# A minibinder against dihydrofolate reductase

A histidine on a loop of the target sat within reach of both helices of the starting design, a 64-residue minibinder. The target was dihydrofolate reductase from Flavobacteriales. Every structure here was generated computationally, and every effect on binding was predicted from those structures rather than measured.

Target sequence: MIHIIAAVAENNAIGKDNQLLWHIPRDLKRFKKLTLNHPIIMGRKTFESFGSIPLPKRQHIIISSSDKENTKQITWVKSLREAIEKGKELDDTIYIIGGGSIYEQAMEFAQQLDITRVHAKFDGDTFFPPIPERFICIEDQKNWENDLPFTYSFRTYLIK

Starting binder: SEDDEIERIRYRIAAALFRAIEILRKILEEMEKRGLGGSPEYRILRRIYKRIRKARARLLVQLI

Folding the sequences together gives this model.
């Protein structure tokens, strides 16, 4: 099953200057819980936002036009289709984690969307694509934290 | 437990670094709008901004 996981503002902003627009501890814990022990697919800029350091216990499949050497934890590919093929060789469940252009391409292939909807507008330079109507929201859990000036929801979408 | 307390501290540090990044980004953008992108003050703040971003990224790898 091909999953997209993303945190998305009310105005669909997802980042600025290659950084997240918020710090939400429960969402960081949720990201870890969902993706742990599964392949994660990302663009090069998203990997660079982690300091180019692989996350523990997850195979990294990174989309880049550059020729780079694979390591034990990192596979470099040149397209999203190739990334999905490699991910499926490793696991029945794979997560596409961004960034914006990767999310846009991935919407055609994804079967589940694991969305954190942040109920505020942010000034971003990178945006999540509109969610197609073929995706049905099956779970919606509203949350808040004492130190945040906004609420957010964990929403799960399945393809019809 | 001690592991739970260390994890809470890591989250607190990551939050503090995020706030610092947000503040510095706004100041740098304001300086750019005013044509101060070539000033020594801008270069110093941009260097600090980059270092804080790197520190937060390394910490996040431990949390996500």
């Amino acid at each position: 099953m091909i999953h997209i996981i993303a945190a998305v503002a009310e105005n669909n902003a997802i980042g600025k200057d290659n950084q997240l627009l918020w710090h939400i501890p429960r969402d960081l814990k949720r990201f870890k819980k969902l993706t742990l022990n599964h392949p994660i697919i990302m663009g090069r800029k998203t990997f660079e936002s982690f300091g180019s350091i692989p996350l523990p216990k997850r195979q990294h499949i990174i989309i880049s036009s550059s020729d780079k050497e694979n390591t034990k934890q990192i596979t470099w590919v040149k397209s999203l289709r190739e990334a999905i093929e490699k991910g499926k060789e490793l696991d029945d469940t794979i997560y596409i984690i961004g960034g914006g252009s990767i999310y846009e391409q991935a919407m055609e292939f994804a079967q589940q969307l694991d969305i954190t909807r942040v109920h505020a507008k942010f000034d971003g330079d990178t945006f999540f694509p509109p969610i197609p109507e073929r995706f049905i929201c099956i779970e919606d859990q509203k949350n808040w934290e004492n130190d945040l000036p906004f609420t957010y929801s964990f929403r799960t979408y399945l393809i019809k | 437990s001690e592991d739970d307390e260390i994890e809470r501290i890591r989250y607190r540090i990551a939050a503090a670094l995020f706030r610092a990044i947000e503040i510095l980004r706004k100041i740098l953008e304001e300086m750019e709008k005013r044509g101060l992108g070539g000033s020594p003050e801008y270069r110093i703040l941009r260097r600090i901004y980059k270092r804080i971003r790197k520190a937060r990224a390394r910490l996040l790898v431990q949390l996500i």

That histidine, His23, ended a target loop that also carried Lys16, Asp17, Gln19, Leu20, Leu21 and Trp22. Nearby, the target's Leu28, Phe31, Phe50 and Leu55 formed a hydrophobic patch around the binder's last residue, Ile64. Each variant was made from the current lead, the best design up to that point, and compared with it.

## The target loop from Lys16 to His23

Carrying R25M, the binder was predicted to attach about as firmly as the starting design, which remained the current lead. Arginine and methionine both rested against the target's Lys16, suggesting that this contact did not need a charge.

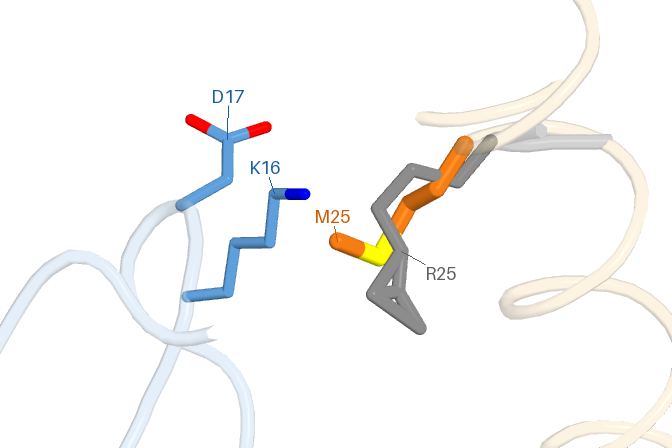
R25M near target Lys16 and Asp17, with the old side chain gray, the new one orange and target residues blue. Only one of the repeated predictions is pictured each time, with dashes for its possible hydrogen bonds; some don't hold up in repeat predictions, and the text doesn't count them.

Under A15N, R53G and L63Q, predicted binding was severely impaired. The binder's Arg53 had formed a salt bridge with target Asp17 and hydrogen-bonded to its backbone, and glycine did neither. Asn15 still touched target His23, and position 63 hardly met the target before or after. Losing the arginine was the likeliest cause, though it was not tested alone.

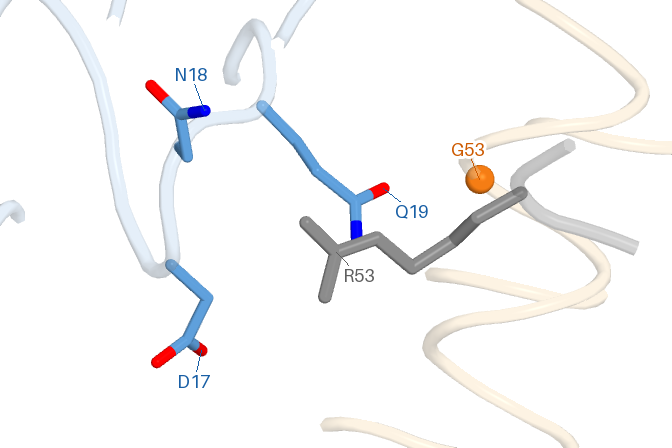
R53G beside target Asp17, Asn18 and Gln19.

With F18D, the binder was expected to bind far less readily. Its Phe18 had lain against the target's Leu21, Trp22 and His23, whereas the variant could not be placed reliably. Burying a short, charged side chain there probably cost hydration without replacing the ring's packing.

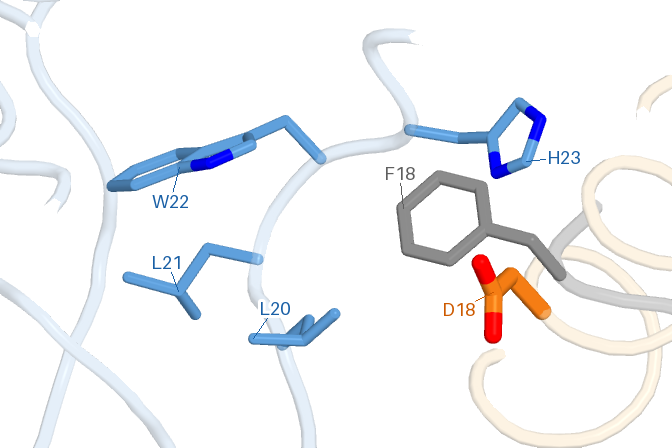
F18D facing target Leu20, Leu21, Trp22 and His23.

A15G brought a predicted gain in affinity and was carried forward. Alanine had pressed against the target's His23, while glycine hydrogen-bonded to it through the binder's backbone. Removing the methyl group may have let the histidine approach the first helix more closely.

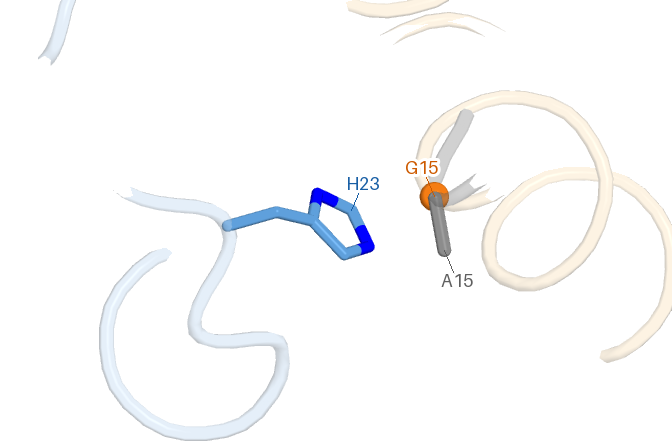
A15G next to target His23.

## Around target His23 and Pro25

The computed affinity with D3E, Y11D and L45T roughly equalled that of the current lead, so none was kept. Of these positions, only 11 steadily touched the target. Tyrosine had reached the target's Pro25, Leu28 and Lys29; aspartate retained Pro25 and hydrogen-bonded to His23. The binder's Gly15 lost its hydrogen bond, while its Leu60 met target Leu28. The aromatic ring seemed dispensable.

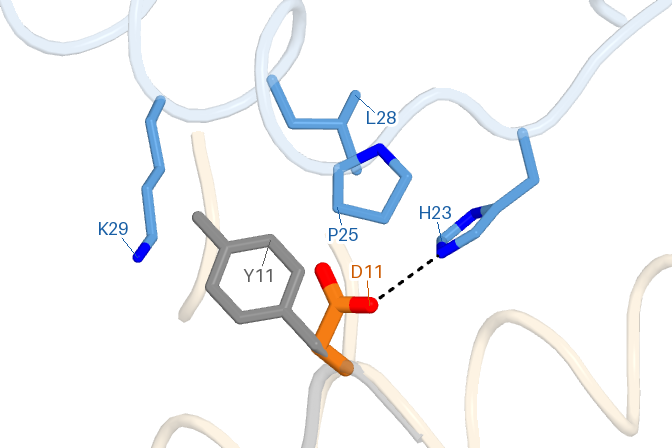
Y11D with target His23, Pro25, Leu28 and Lys29.

Under Y11N, R25M and R56H, modelled binding improved, and all three entered the current lead. Asn11 kept the backbone hydrogen bond to target His23 and the contact with Pro25, and Met25 stayed against target Lys16. Binder positions 56 and 15 lost their hydrogen bonds to His23, but Arg53 gained one to the backbone of target Asn18, and Leu60 settled against target Leu20. The benefit may have come from this overall reseating, and no single mutation could claim it.

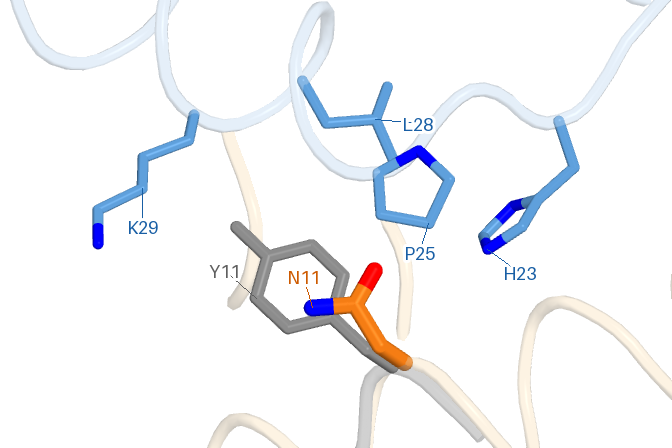
Y11N with target His23, Pro25, Leu28 and Lys29.

## The hydrophobic patch and the second helix

Carrying I64W, the binder was predicted to attach less firmly. Tryptophan kept isoleucine's contacts with the patch and its backbone hydrogen bond to target Arg58, and also reached target Leu20. However, the binder's Leu60 lost Leu20, and its Val61 lost target Phe50. The bulky ring apparently gained contact at its neighbours' expense.

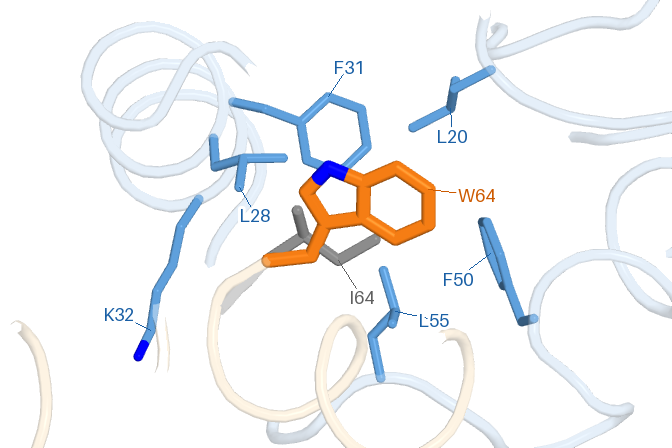
I64W among target Leu20, Leu28, Phe31, Phe50 and Leu55.

Under E29L, R53E, A57G and L63F, computed binding was greatly impaired, and no dependable arrangement of the complex emerged. The mutations removed the binder's salt-bridge partners for target Lys16 and Asp17, and Glu53 would probably have repelled Asp17. Glycine also removed the methyl group that had touched target Phe50. These possible costs could not be separated.

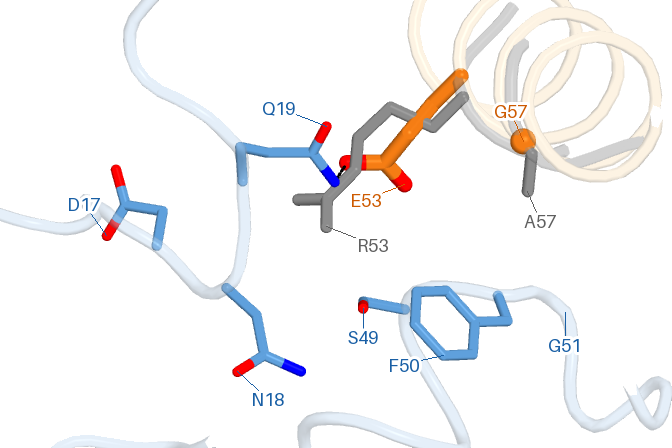
R53E and A57G near target Asp17, Asn18, Gln19 and Phe50.

Given E29M, L63Y and I64L, the binder was expected to bind much less readily. Met29 touched target Lys16 but could not form the salt bridge. Tyr63 kept contact with target Leu28, while Leu64 lost target Phe50, and the binder's Asn11 lost its backbone bond to His23. Both charge pairing and side-chain shape may have mattered, since leucine differs from isoleucine only in its branching.

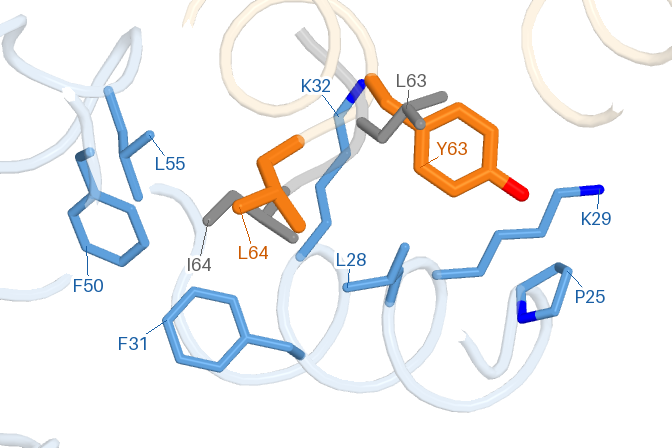
I64L and L63Y with target Leu28, Phe31, Phe50 and Leu55.

F18E, A57F and R58A brought a large predicted loss of affinity. Without a trustworthy model of the complex, only the old contacts offered clues. Glutamate placed a charge at binder position 18, as the unfavourable aspartate had, and phenylalanine may have been too large where Ala57 met target Phe50. The binder's own Arg58 had only grazed target Ile53.

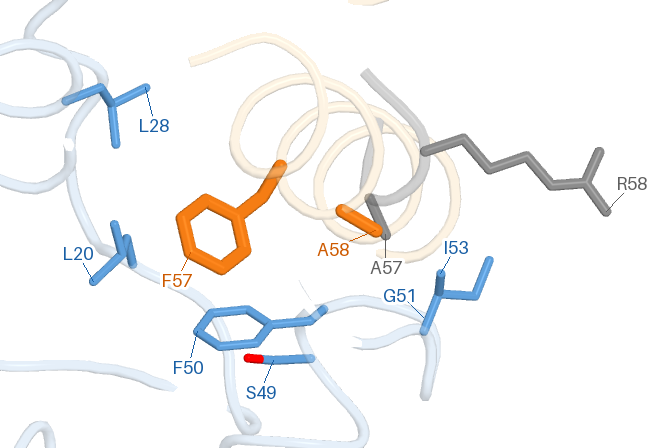
A57F and R58A near target Ser49, Phe50, Gly51 and Ile53.

## Both helices around target Gln19

The computed affinity conferred by R12E, F18L, E22Q and S39T exceeded that of the current lead, and all four were carried forward. Leu18 retained the target's Trp22 and His23 and exchanged Leu21 for Gln19 and Leu20. Gln22 hydrogen-bonded to the backbone of target Leu21, a residue that glutamate had scarcely reached, and the binder's Met25 spread onto Asp17 and Gln19. Positions 12 and 39 made no lasting contact. A better fit along the loop was therefore plausible, helped by an amide that, unlike a carboxylate, can donate a hydrogen bond.

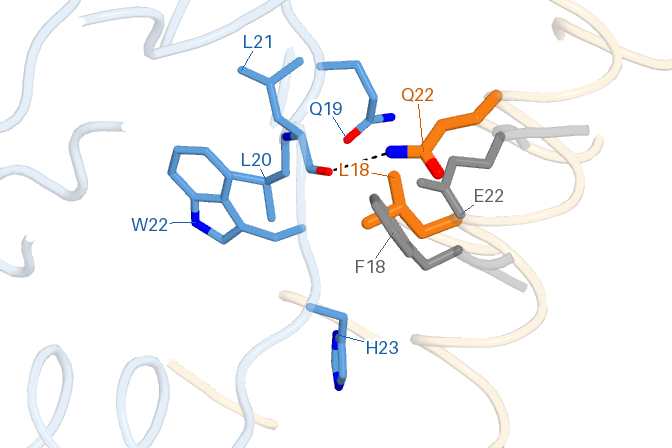
F18L and E22Q along target Gln19, Leu20, Leu21, Trp22 and His23.

Carrying D4E, K26A, R34A and R53K, the binder was predicted to attach about as firmly, and the current lead stood. Lys53 preserved the salt bridge and backbone bond with target Asp17, lost the bond to Asn18 and touched Gln19. The other mutated positions had no stable target contact. Either long, positive side chain seemed to serve at 53.

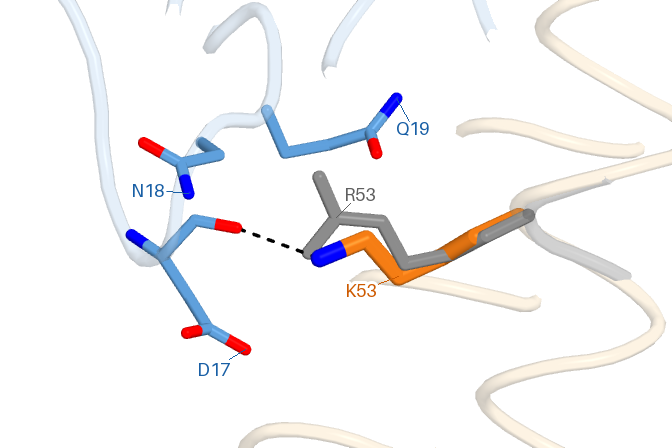
R53K beside target Asp17, Asn18 and Gln19.

Under I21V, K26A, R53K and K54R, modelled binding was essentially preserved, and none was adopted. The smaller Val21 still reached target Gln19, while binder positions 26 and 54 stayed out of steady contact. Lys53 again paired with target Asp17, supporting the inference that charge mattered there.

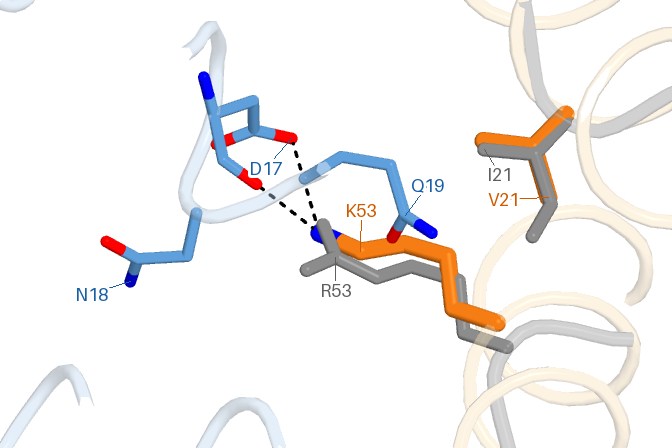
R53K and I21V near target Asp17, Asn18 and Gln19.

## The first helix beside target Lys16 and His23

D3E, A14K, M25R and E30D brought a predicted loss of affinity. Arg25 gave up methionine's contacts with target Asp17 and Gln19 and put a positive charge near Lys16. Where Ala14 had only brushed target His23, lysine hydrogen-bonded to it and reached Leu28, but the binder's Leu18 and Leu60 lost target Leu20 and Leu28, respectively. Repulsion or crowding could have contributed; positions 3 and 30 made no steady contact.

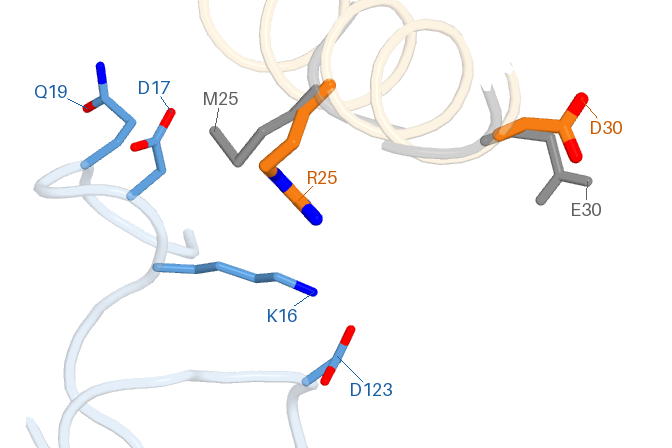
M25R and E30D with target Lys16, Asp17, Gln19 and Asp123.

The computed affinity with A14K, K33R, R51E and K54R trailed far behind that of the current lead. Among the new residues, only Lys14 consistently touched the target, at His23, and the binder's Leu18 again lost target Leu20. Suspicion fell on A14K, although it was never isolated and the contacts did not explain the size of the drop.

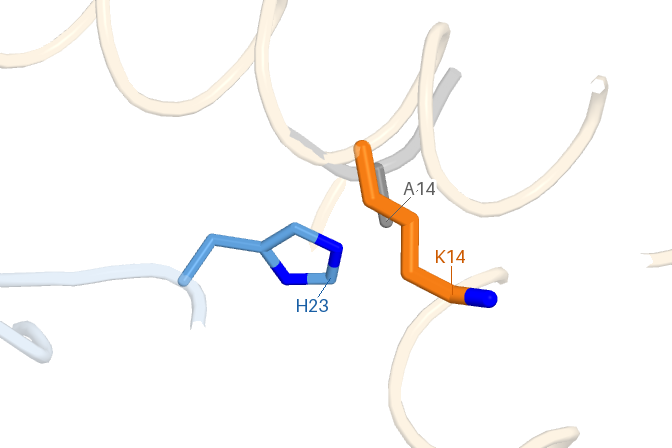
A14K next to target His23.

Carrying M25R, I27T, P40R and R53K, the binder was predicted to attach with similar firmness, leaving the current lead unchanged. Arg25 again sat near target Lys16, Lys53 held target Asp17, and positions 27 and 40 made no lasting contact. The like charge at 25 thus appeared tolerable, pointing further toward Lys14 in the earlier losses.

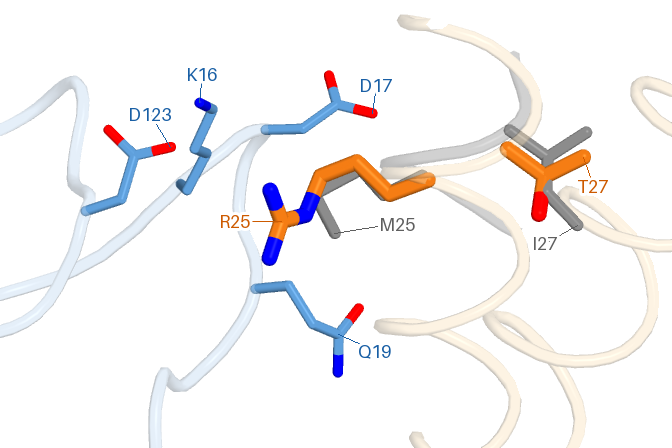
M25R and I27T with target Lys16, Asp17, Gln19 and Asp123.

## Nonpolar contacts at the loop and the patch

Under L18N, L63M and I64Y, predicted binding was severely impaired. Asn18 hydrogen-bonded to the backbone of target Leu20 but no longer packed against Leu20 or Gln19. The binder's Gln22 switched its bond from target Leu21 to Leu20, and its Met25 lost Asp17 and Gln19. Met63 and Tyr64 kept their predecessors' contacts. Polarity at 18 and bulk at 64 both echoed earlier losses, so either might have been responsible.

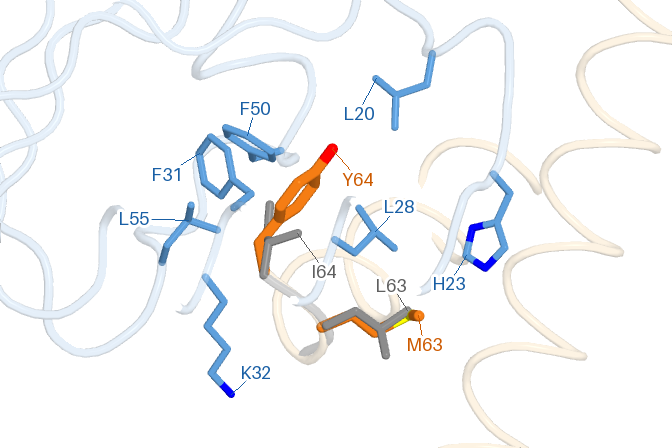
I64Y and L63M among target Leu28, Phe31, Phe50 and Leu55.

## The interface as a whole

The best design carried Y11N, R12E, A15G, F18L, E22Q, R25M, S39T and R56H, and its predicted binding was far better than that of the starting design.

Final binder: SEDDEIERIRNEIAGALLRAIQILMKILEEMEKRGLGGTPEYRILRRIYKRIRKAHARLLVQLI

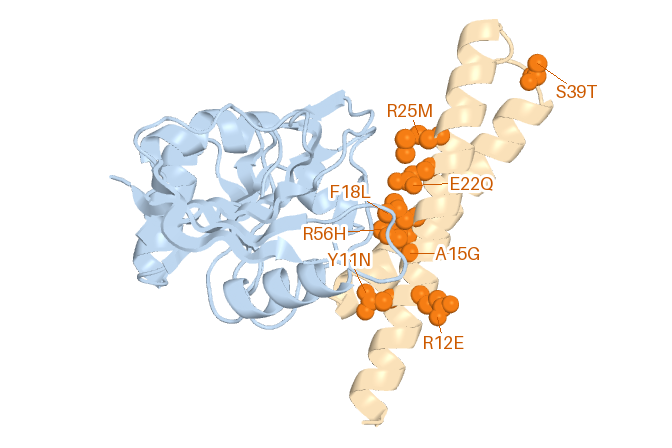
The final complex, with the target pale blue, the binder pale orange and side chains that differ from the start as orange spheres.

Along the target loop, the predictions favored a hydrophobic residue at binder position 18, best as leucine alongside Gln22, and glycine at 15. They favored arginine or lysine at 53 opposite target Asp17 and, less certainly, glutamate at 29 opposite Lys16. A small polar residue sufficed at 11, and position 25 accepted methionine or arginine. At the hydrophobic patch, they favored isoleucine at 64, supported by the binder's nonpolar Ala57, Leu60, Val61 and Leu63.

The clearest things to avoid were aspartate at 18 and tryptophan at 64. Combined mutations also argued against other polar residues at 18, lysine at 14, leucine or tyrosine at 64, and removing either salt bridge. Overall, the predictions favored side chains that fitted without displacing their neighbours.